The target is a plasmid stabilization protein from Methanomicrobiales.

Target sequence: MVECKYKKACIKDLVNVPTTHKDKIAKIIFEDIPESDSIWECGLDITPMKGYPECYRVRVGKYRIGLKISDNIIKFYRIKSREEIYSVFP

Starting nanobody, numbered sequentially along the chain: QVQLQESGGGLVQAGGSLRLSCAASGRLSRVYNIGWFRQAPGKEREFVATINWYIDDTYYTDSVKGRFTISRDNAKNTVYLQMNSLKPDDTAVYYCAASTLLLLRPTRPSEYDYWGQGTQVTVSS

A model of the two together, with the target as the first chain:
């Protein structure tokens, strides 16, 4: 099982996501990823962020989950639309 | 599918201290807050304190700030309410509650889905 940590800003972002996307994103970050042996085996649309070591984004419809992976710890930073994520993450 | 069990209530003199515990079990992945409420005879259940399950974010009603501290022990799935400088006005049944609503600081009873049975705290003068 992977160790997950959450930035306060990530939780604040998620609170403001519309319900349909909120439930799906919540399942991904609180259940699917933490309960997995590896984030890479979760069937997620996950892409490294060019020029930023350890930084990745997960695509969920029009939303992006910004996270860092270091030392088997996954740290969730921000949840924003694809248009907004680069202004706040990394 | 969440069970909450309070403990630590009792009789204490004014100025004394008491620590309440709330042991949580069941499906906790969707519990975002655990909070404390209290109800004195003839009054409505009122918010006391809440802590976010995933981040270290706490919030208190004004009348307990500086006297009460909410904290959690991750290894035991337990939330504590340390109550210092107790006053007779703190006398109430204290309830632990869990929220599955993704809110940052839920303060209303309707925002909490699971409730313990309550523990009596009596502060004598």
């Amino acid at each position: 099982m992977v160790e997950c940590k959450y930035k306060k800003a990530c939780i604040k972002d998620l609170v403001n996501v519309p319900t349909t996307h909120k439930d799906k994103i919540a399942k991904i970050i609180f259940e699917d990823i933490p309960e997995s042996d590896s984030i890479w085996e979760c069937g997620l649309d996950i892409t490294p962020m060019k020029g930023y070591p350890e930084c990745y984004r997960v695509r969920v419809g029009k939303y992006r989950i910004g996270l860092k992976i270091s030392d088997n710890i996954i740290k969730f930073y921000r949840i924003k639309s694809r248009e907004e994520i680069y202004s706040v993450f990394p | 599918q969440v069970q909450l069990q309070e403990s630590g209530g009792g009789l204490v003199q004014a100025g004394g201290s008491l620590r309440l515990s709330c042991a949580a079990s069941g499906r906790l992945s969707r519990v975002y807050n655990i909070g404390w409420f209290r109800q004195a005879p003839g009054k409505e259940r009122e918010f006391v304190a809440t802590i976010n399950w995933y981040i270290d974010d706490t919030y208190y009603t004004d009348s307990v700030k500086g006297r009460f501290t909410i904290s959690r022990d991750n290894a035991k799935n337990t939330v504590y309410l340390q109550m210092n400088s107790l006053k007779p006005d703190d006398t109430a049944v204290y309830y632990c509650a869990a929220s599955t609503l993704l809110l940052l600081r839920p303060t209303r009873p309707s925002e909490y889905d699971y409730w313990g049975q309550g523990t009596q705290v009596t502060v004598s003068s």

All structures and binding changes here are computed predictions, not lab measurements.

Glutamate in place of Asp57, in the binder's CDR2, is expected to leave affinity for the target intact. Aspartate forms a salt bridge with the target's Lys8, and the longer glutamate keeps it while also packing against that lysine. The extra contact brings no clear benefit, so the starting design remains the current lead.

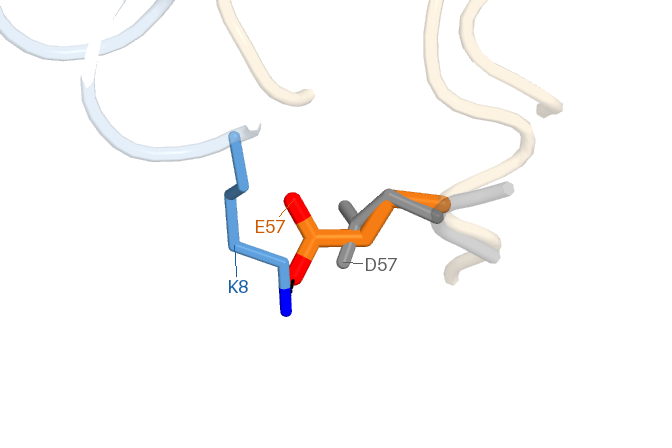
Glutamate in place of Asp57 beside the target's Lys8, with the old side chain gray, the new one orange and target residues blue. These views use one predicted model apiece and draw its polar contacts as dashes; the discussion ignores those that don't recur across predictions.

The candidate with alanine in place of Tyr54, also in CDR2, is predicted to bind far less tightly than the current lead. The tyrosine lies against the target's Tyr6 and Phe30, and with alanine there is no reliable docked structure. A methyl group probably cannot replace a ring that spans two aromatic partners.

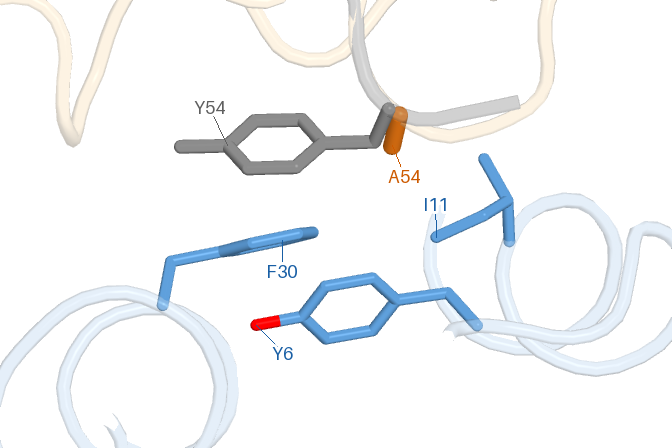
Alanine in place of Tyr54, with the target's Tyr6, Ile11 and Phe30.

With isoleucine in place of Tyr32 in CDR1, the nanobody is a weaker predicted binder. Tyrosine rests on the target's Phe30, which isoleucine only grazes. Being hydrophobic seems insufficient here, perhaps because a short, branched side chain lacks the reach and flat face of a ring.

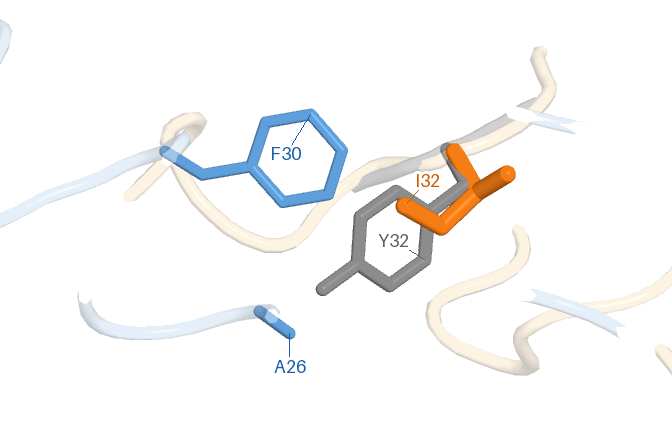
Isoleucine in place of Tyr32, with the target's Ala26 and Phe30.

Lysine in place of Arg30 plus valine in place of Tyr32 is expected to lower affinity sharply. In the current lead, Arg30 packs against the target's Glu31 and pairs with its charge, while Tyr32 meets Phe30. This candidate has no dependable pose. Valine plausibly shares isoleucine's shortcoming, but the lysine may also contribute.

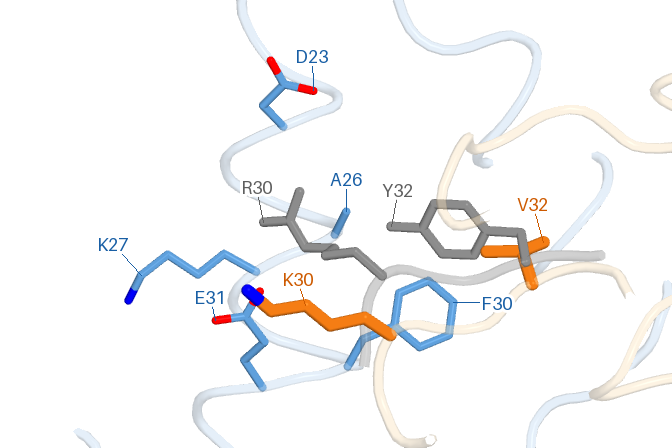
Lysine in place of Arg30 and valine in place of Tyr32, with target residues including Lys27, Phe30 and Glu31.

A candidate with glycine in place of Ser29 in CDR1 and proline in place of Leu104 in CDR3 binds much less tightly in the prediction. Ser29 only brushes the target's Phe30 and Glu31, and glycine brushes Phe30 alone. Leu104 packs along the target's Lys12, whereas proline meets Val15, as the binder's Leu102 now does too. Glycine loosens a backbone and proline restricts it, so either could disturb its loop.

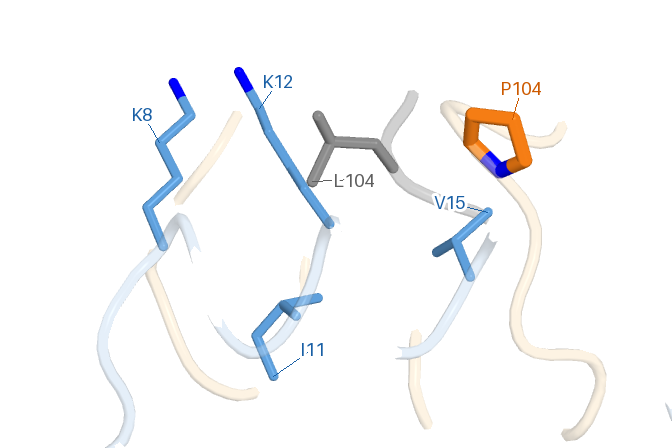
Proline in place of Leu104, with the target's Lys8, Ile11, Lys12 and Val15.

Glutamine in place of Arg27 with phenylalanine in place of Tyr54 gives a weaker predicted binder. The CDR1 arginine forms a salt bridge with the target's Glu31, while neutral glutamine finds no lasting partner. Phenylalanine still packs against the target's Tyr6 and Phe30. The lost charge pair is the likelier cause, though the missing hydroxyl cannot be ruled out.

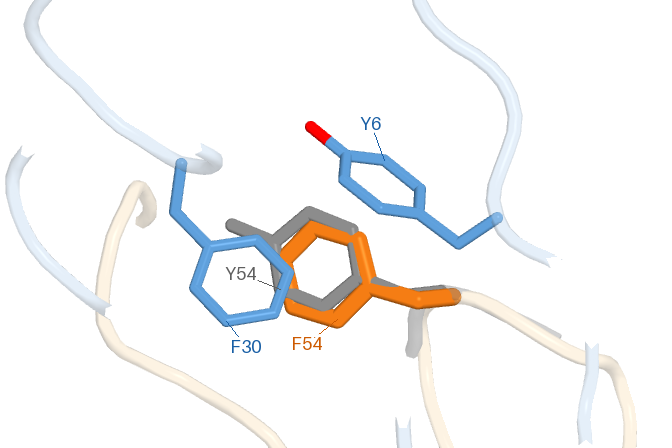
Phenylalanine in place of Tyr54, with the target's Tyr6 and Phe30.

Histidine in place of Asn52 in CDR2, together with glycine in place of Leu103 in CDR3, is expected to raise affinity. Asparagine hardly reaches the target's Ile11, but the histidine ring packs against it. Position 103 only skims the target's Val15 before and after, while the binder's Leu104 gains contact with Lys8. Fuller coverage of this helix may explain the gain, though neither change is tested alone. This candidate becomes the current lead.

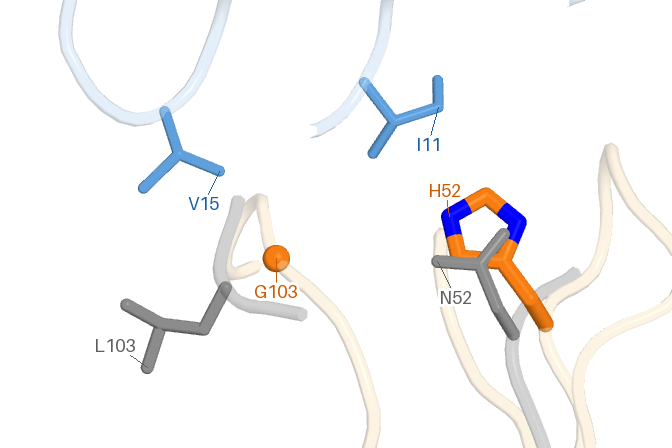
Histidine in place of Asn52 and glycine in place of Leu103, with the target's Ile11 and Val15.

The candidate with phenylalanine in place of Tyr32 and isoleucine in place of Leu101 is predicted to bind more tightly than the current lead. Phenylalanine keeps the ring contact with the target's Phe30, and CDR3 position 101 has no consistent target contact either way. The contacts don't explain the improvement, but both changes are carried forward.

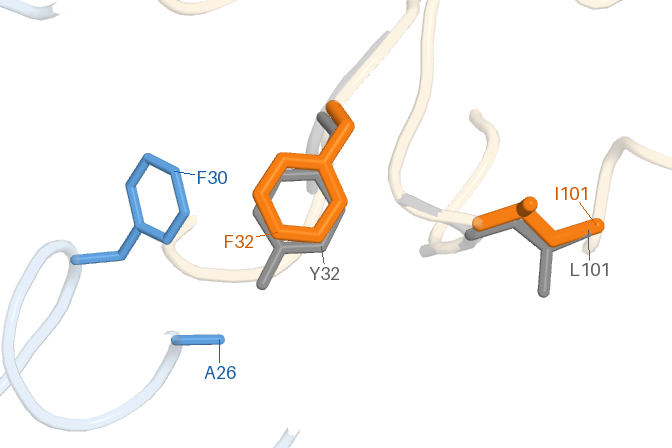
Phenylalanine in place of Tyr32 and isoleucine in place of Leu101, with the target's Ala26 and Phe30.

Tryptophan in place of Tyr54 makes a weaker predicted binder. It packs against the same target residues, Tyr6 and Phe30, and the binder's Asp57 adds packing on Lys8. No lost contact accounts for the drop, so the larger double ring may simply fit less well.

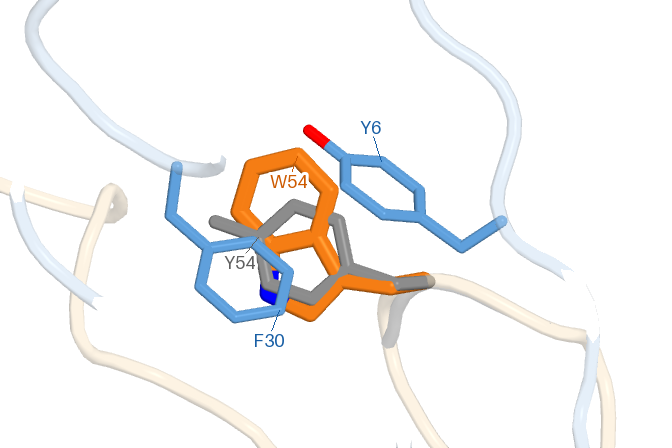
Tryptophan in place of Tyr54, with the target's Tyr6 and Phe30.

Glycine in place of Tyr54 plus valine in place of Leu104 is expected to lower affinity greatly. The original side chains cover the target's Tyr6 and Phe30, and its Lys8 and Lys12, respectively. With both trimmed, no convincing complex emerges. Given the alanine result, losing the ring is probably enough, which leaves valine's effect unknown.

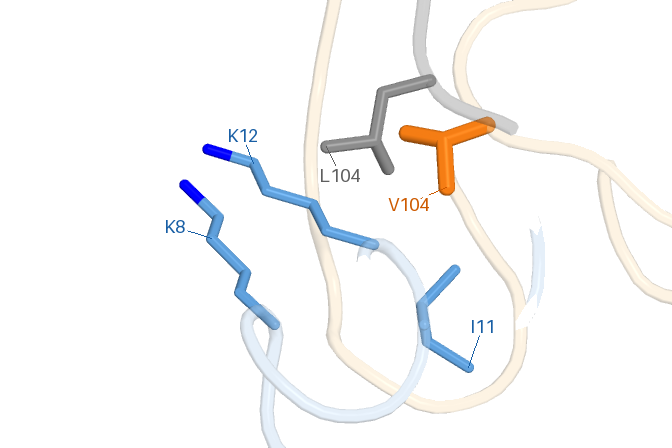
Valine in place of Leu104, with the target's Lys8, Ile11 and Lys12.

Glutamate in place of Asp57, now tried on the current lead, is predicted to bind about as tightly. Again it keeps the salt bridge to the target's Lys8 and adds packing. Lysine's flexibility probably accommodates either length of acid, and aspartate stays.

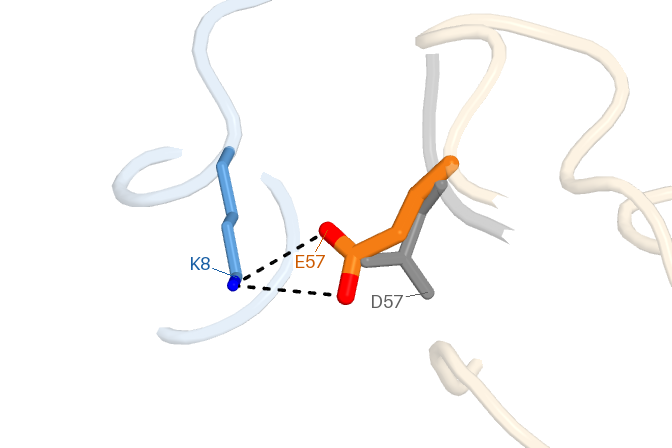
Glutamate in place of Asp57, with the target's Lys8.

Asparagine in place of Asp57 gives a roughly equivalent predicted binder. The salt bridge to the target's Lys8 becomes a hydrogen bond, and the binder's Arg105 no longer sits near that like-charged lysine. A neutral polar partner appears sufficient, perhaps helped by reduced repulsion. The current lead stands.

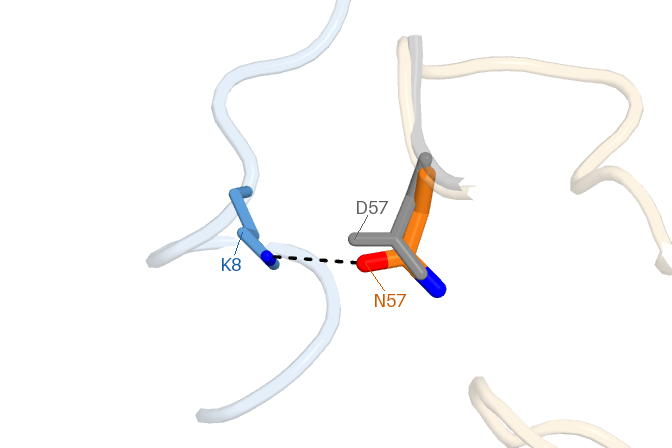
Asparagine in place of Asp57, with the target's Lys8.

Methionine in place of Ser29 with tyrosine in place of Leu102 is expected to leave affinity about the same. Ser29 by now packs against the target's Glu31, and methionine extends this to Glu35. Leu102 touches the target's Leu14, Val15 and Lys22. Tyrosine trades Val15 for Ala26 and hydrogen bonds to Asp23. These gains and losses may cancel, and neither change is kept.

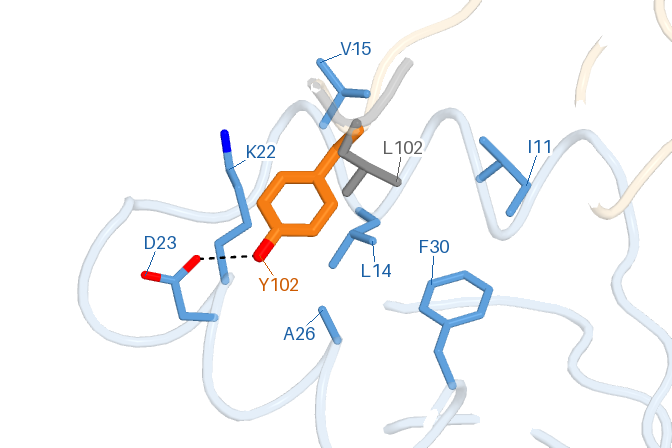
Tyrosine in place of Leu102, with target residues including Leu14, Val15, Lys22, Asp23 and Ala26.

The candidate with methionine in place of Trp53, in CDR2, is predicted to bind more tightly and becomes the current lead. Neither side chain makes a persistent target contact, so the contacts offer no explanation. A smaller, more flexible residue might help the neighboring His52 and Tyr54 settle, but that is a guess.

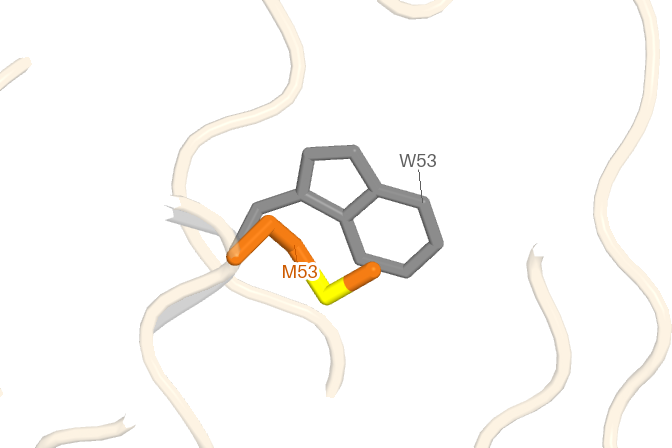
Methionine in place of Trp53, with no target residue close enough to draw.

Tyrosine in place of Phe32 plus arginine in place of Thr100 yields a comparable predicted binder. Either ring packs against the target's Phe30, and CDR3 position 100 makes no stable target contact with either residue. At the target's Glu31, the binder's Arg30 gains packing while Ser29 loses its packing and hydrogen bond. The current lead is unchanged.

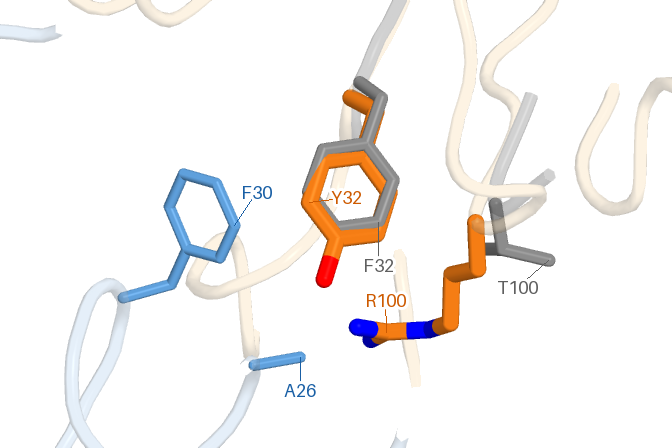
Tyrosine in place of Phe32 and arginine in place of Thr100, with the target's Ala26 and Phe30.

Serine in place of Arg30 with tyrosine in place of Gly103 is expected to lower affinity substantially. Serine cannot maintain the salt bridge to the target's Glu31, and Ser29's hydrogen bond there disappears too. Tyrosine loses glycine's faint contact with the target's Val15, and the binder's Leu104 leaves Lys8. Both loops give up contacts, so either change could be responsible.

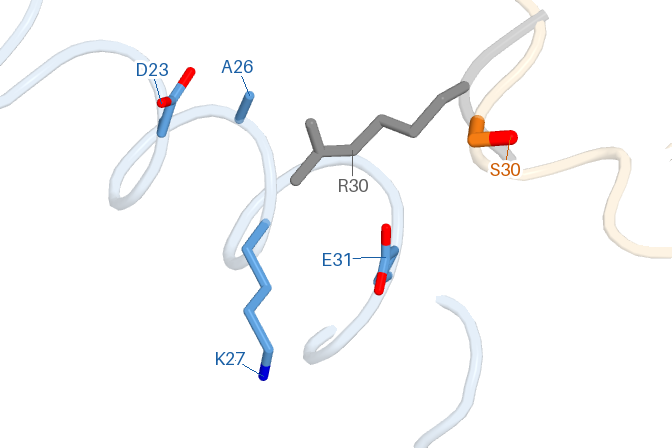
Serine in place of Arg30, with the target's Asp23, Ala26, Lys27 and Glu31.

The candidate with tryptophan in place of Phe32 and arginine in place of Tyr54 is predicted to bind far less tightly. Both original rings pack against the target's Phe30, with Tyr54 also meeting Tyr6, and the variant has no trustworthy pose. Arginine brings charge into a largely hydrophobic patch and tryptophan adds bulk, either of which might disrupt it.

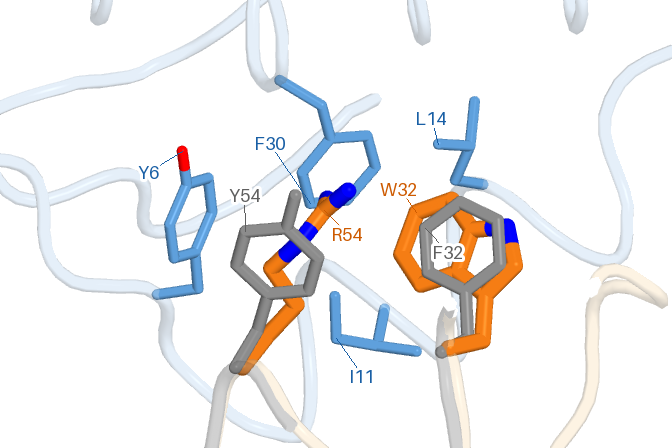
Arginine in place of Tyr54 and tryptophan in place of Phe32, overlaid on the earlier design's pose with the target's Tyr6, Ile11, Leu14 and Phe30.

Leucine in place of Arg30 with phenylalanine in place of Leu102 makes a much weaker predicted binder. The new leucine touches the target's Glu31 but cannot form a salt bridge. At 102, phenylalanine keeps the target's Leu14 and Lys22, and gains Ala26 but loses Val15 and Phe30. Since an earlier candidate tolerates tyrosine there, the missing arginine is the stronger suspect, although phenylalanine also lacks tyrosine's hydrogen bond.

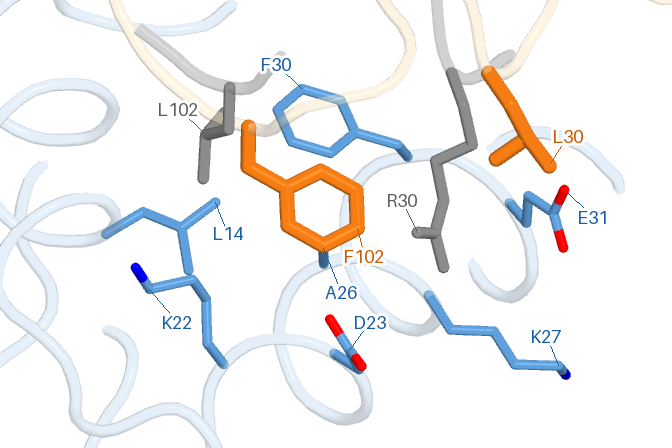
Phenylalanine in place of Leu102 and leucine in place of Arg30, with target residues including Leu14, Lys22, Ala26, Phe30 and Glu31.

Proline in place of Asp57 is expected to lower affinity steeply. Aspartate's salt bridge and packing with the target's Lys8 vanish, and the binder's His52 comes off Ile11. A new hydrogen bond from Arg30 to the backbone of the target's Asp23 does not compensate. Unlike glutamate and asparagine, proline offers the lysine no polar partner, and it may also distort CDR2.

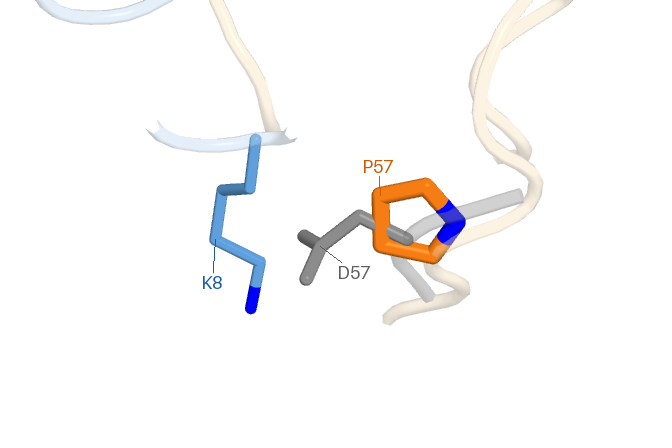
Proline in place of Asp57, with the target's Lys8.

The best design overall carries Phe32, His52, Met53, Ile101 and Gly103. It has a confidently modelled interface and is predicted to bind far more tightly than the starting nanobody.

Final sequence: QVQLQESGGGLVQAGGSLRLSCAASGRLSRVFNIGWFRQAPGKEREFVATIHMYIDDTYYTDSVKGRFTISRDNAKNTVYLQMNSLKPDDTAVYYCAASTILGLRPTRPSEYDYWGQGTQVTVSS

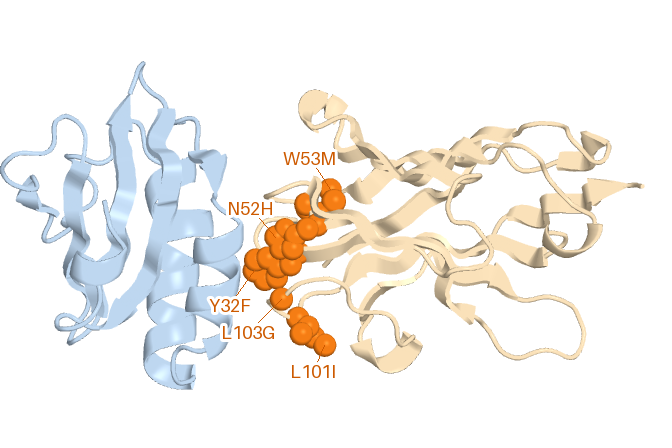
The final complex, with the target pale blue, the binder pale orange and side chains that differ from the start as orange spheres.

The predictions favor a binder that covers the target's hydrophobic patch with well-sized side chains. That means tyrosine at binder position 54 against the target's Tyr6 and Phe30, and phenylalanine or tyrosine at 32 against Phe30. The binder's His52 and Ile55 cover Ile11, Leu102 reaches Leu14, Val15, Lys22 and Phe30, and Leu104 lies along Lys8 and Lys12. Methionine is preferred to tryptophan at 53, despite making no steady contact.

Around that patch, the predictions favor arginines at binder positions 27 and 30 facing the target's Glu31, though these are only ever replaced alongside another change. Position 57 suits an acid or asparagine that can engage the target's Lys8. They disfavor shrinking or enlarging the ring at 54, a short branched residue at 32, and proline at 57.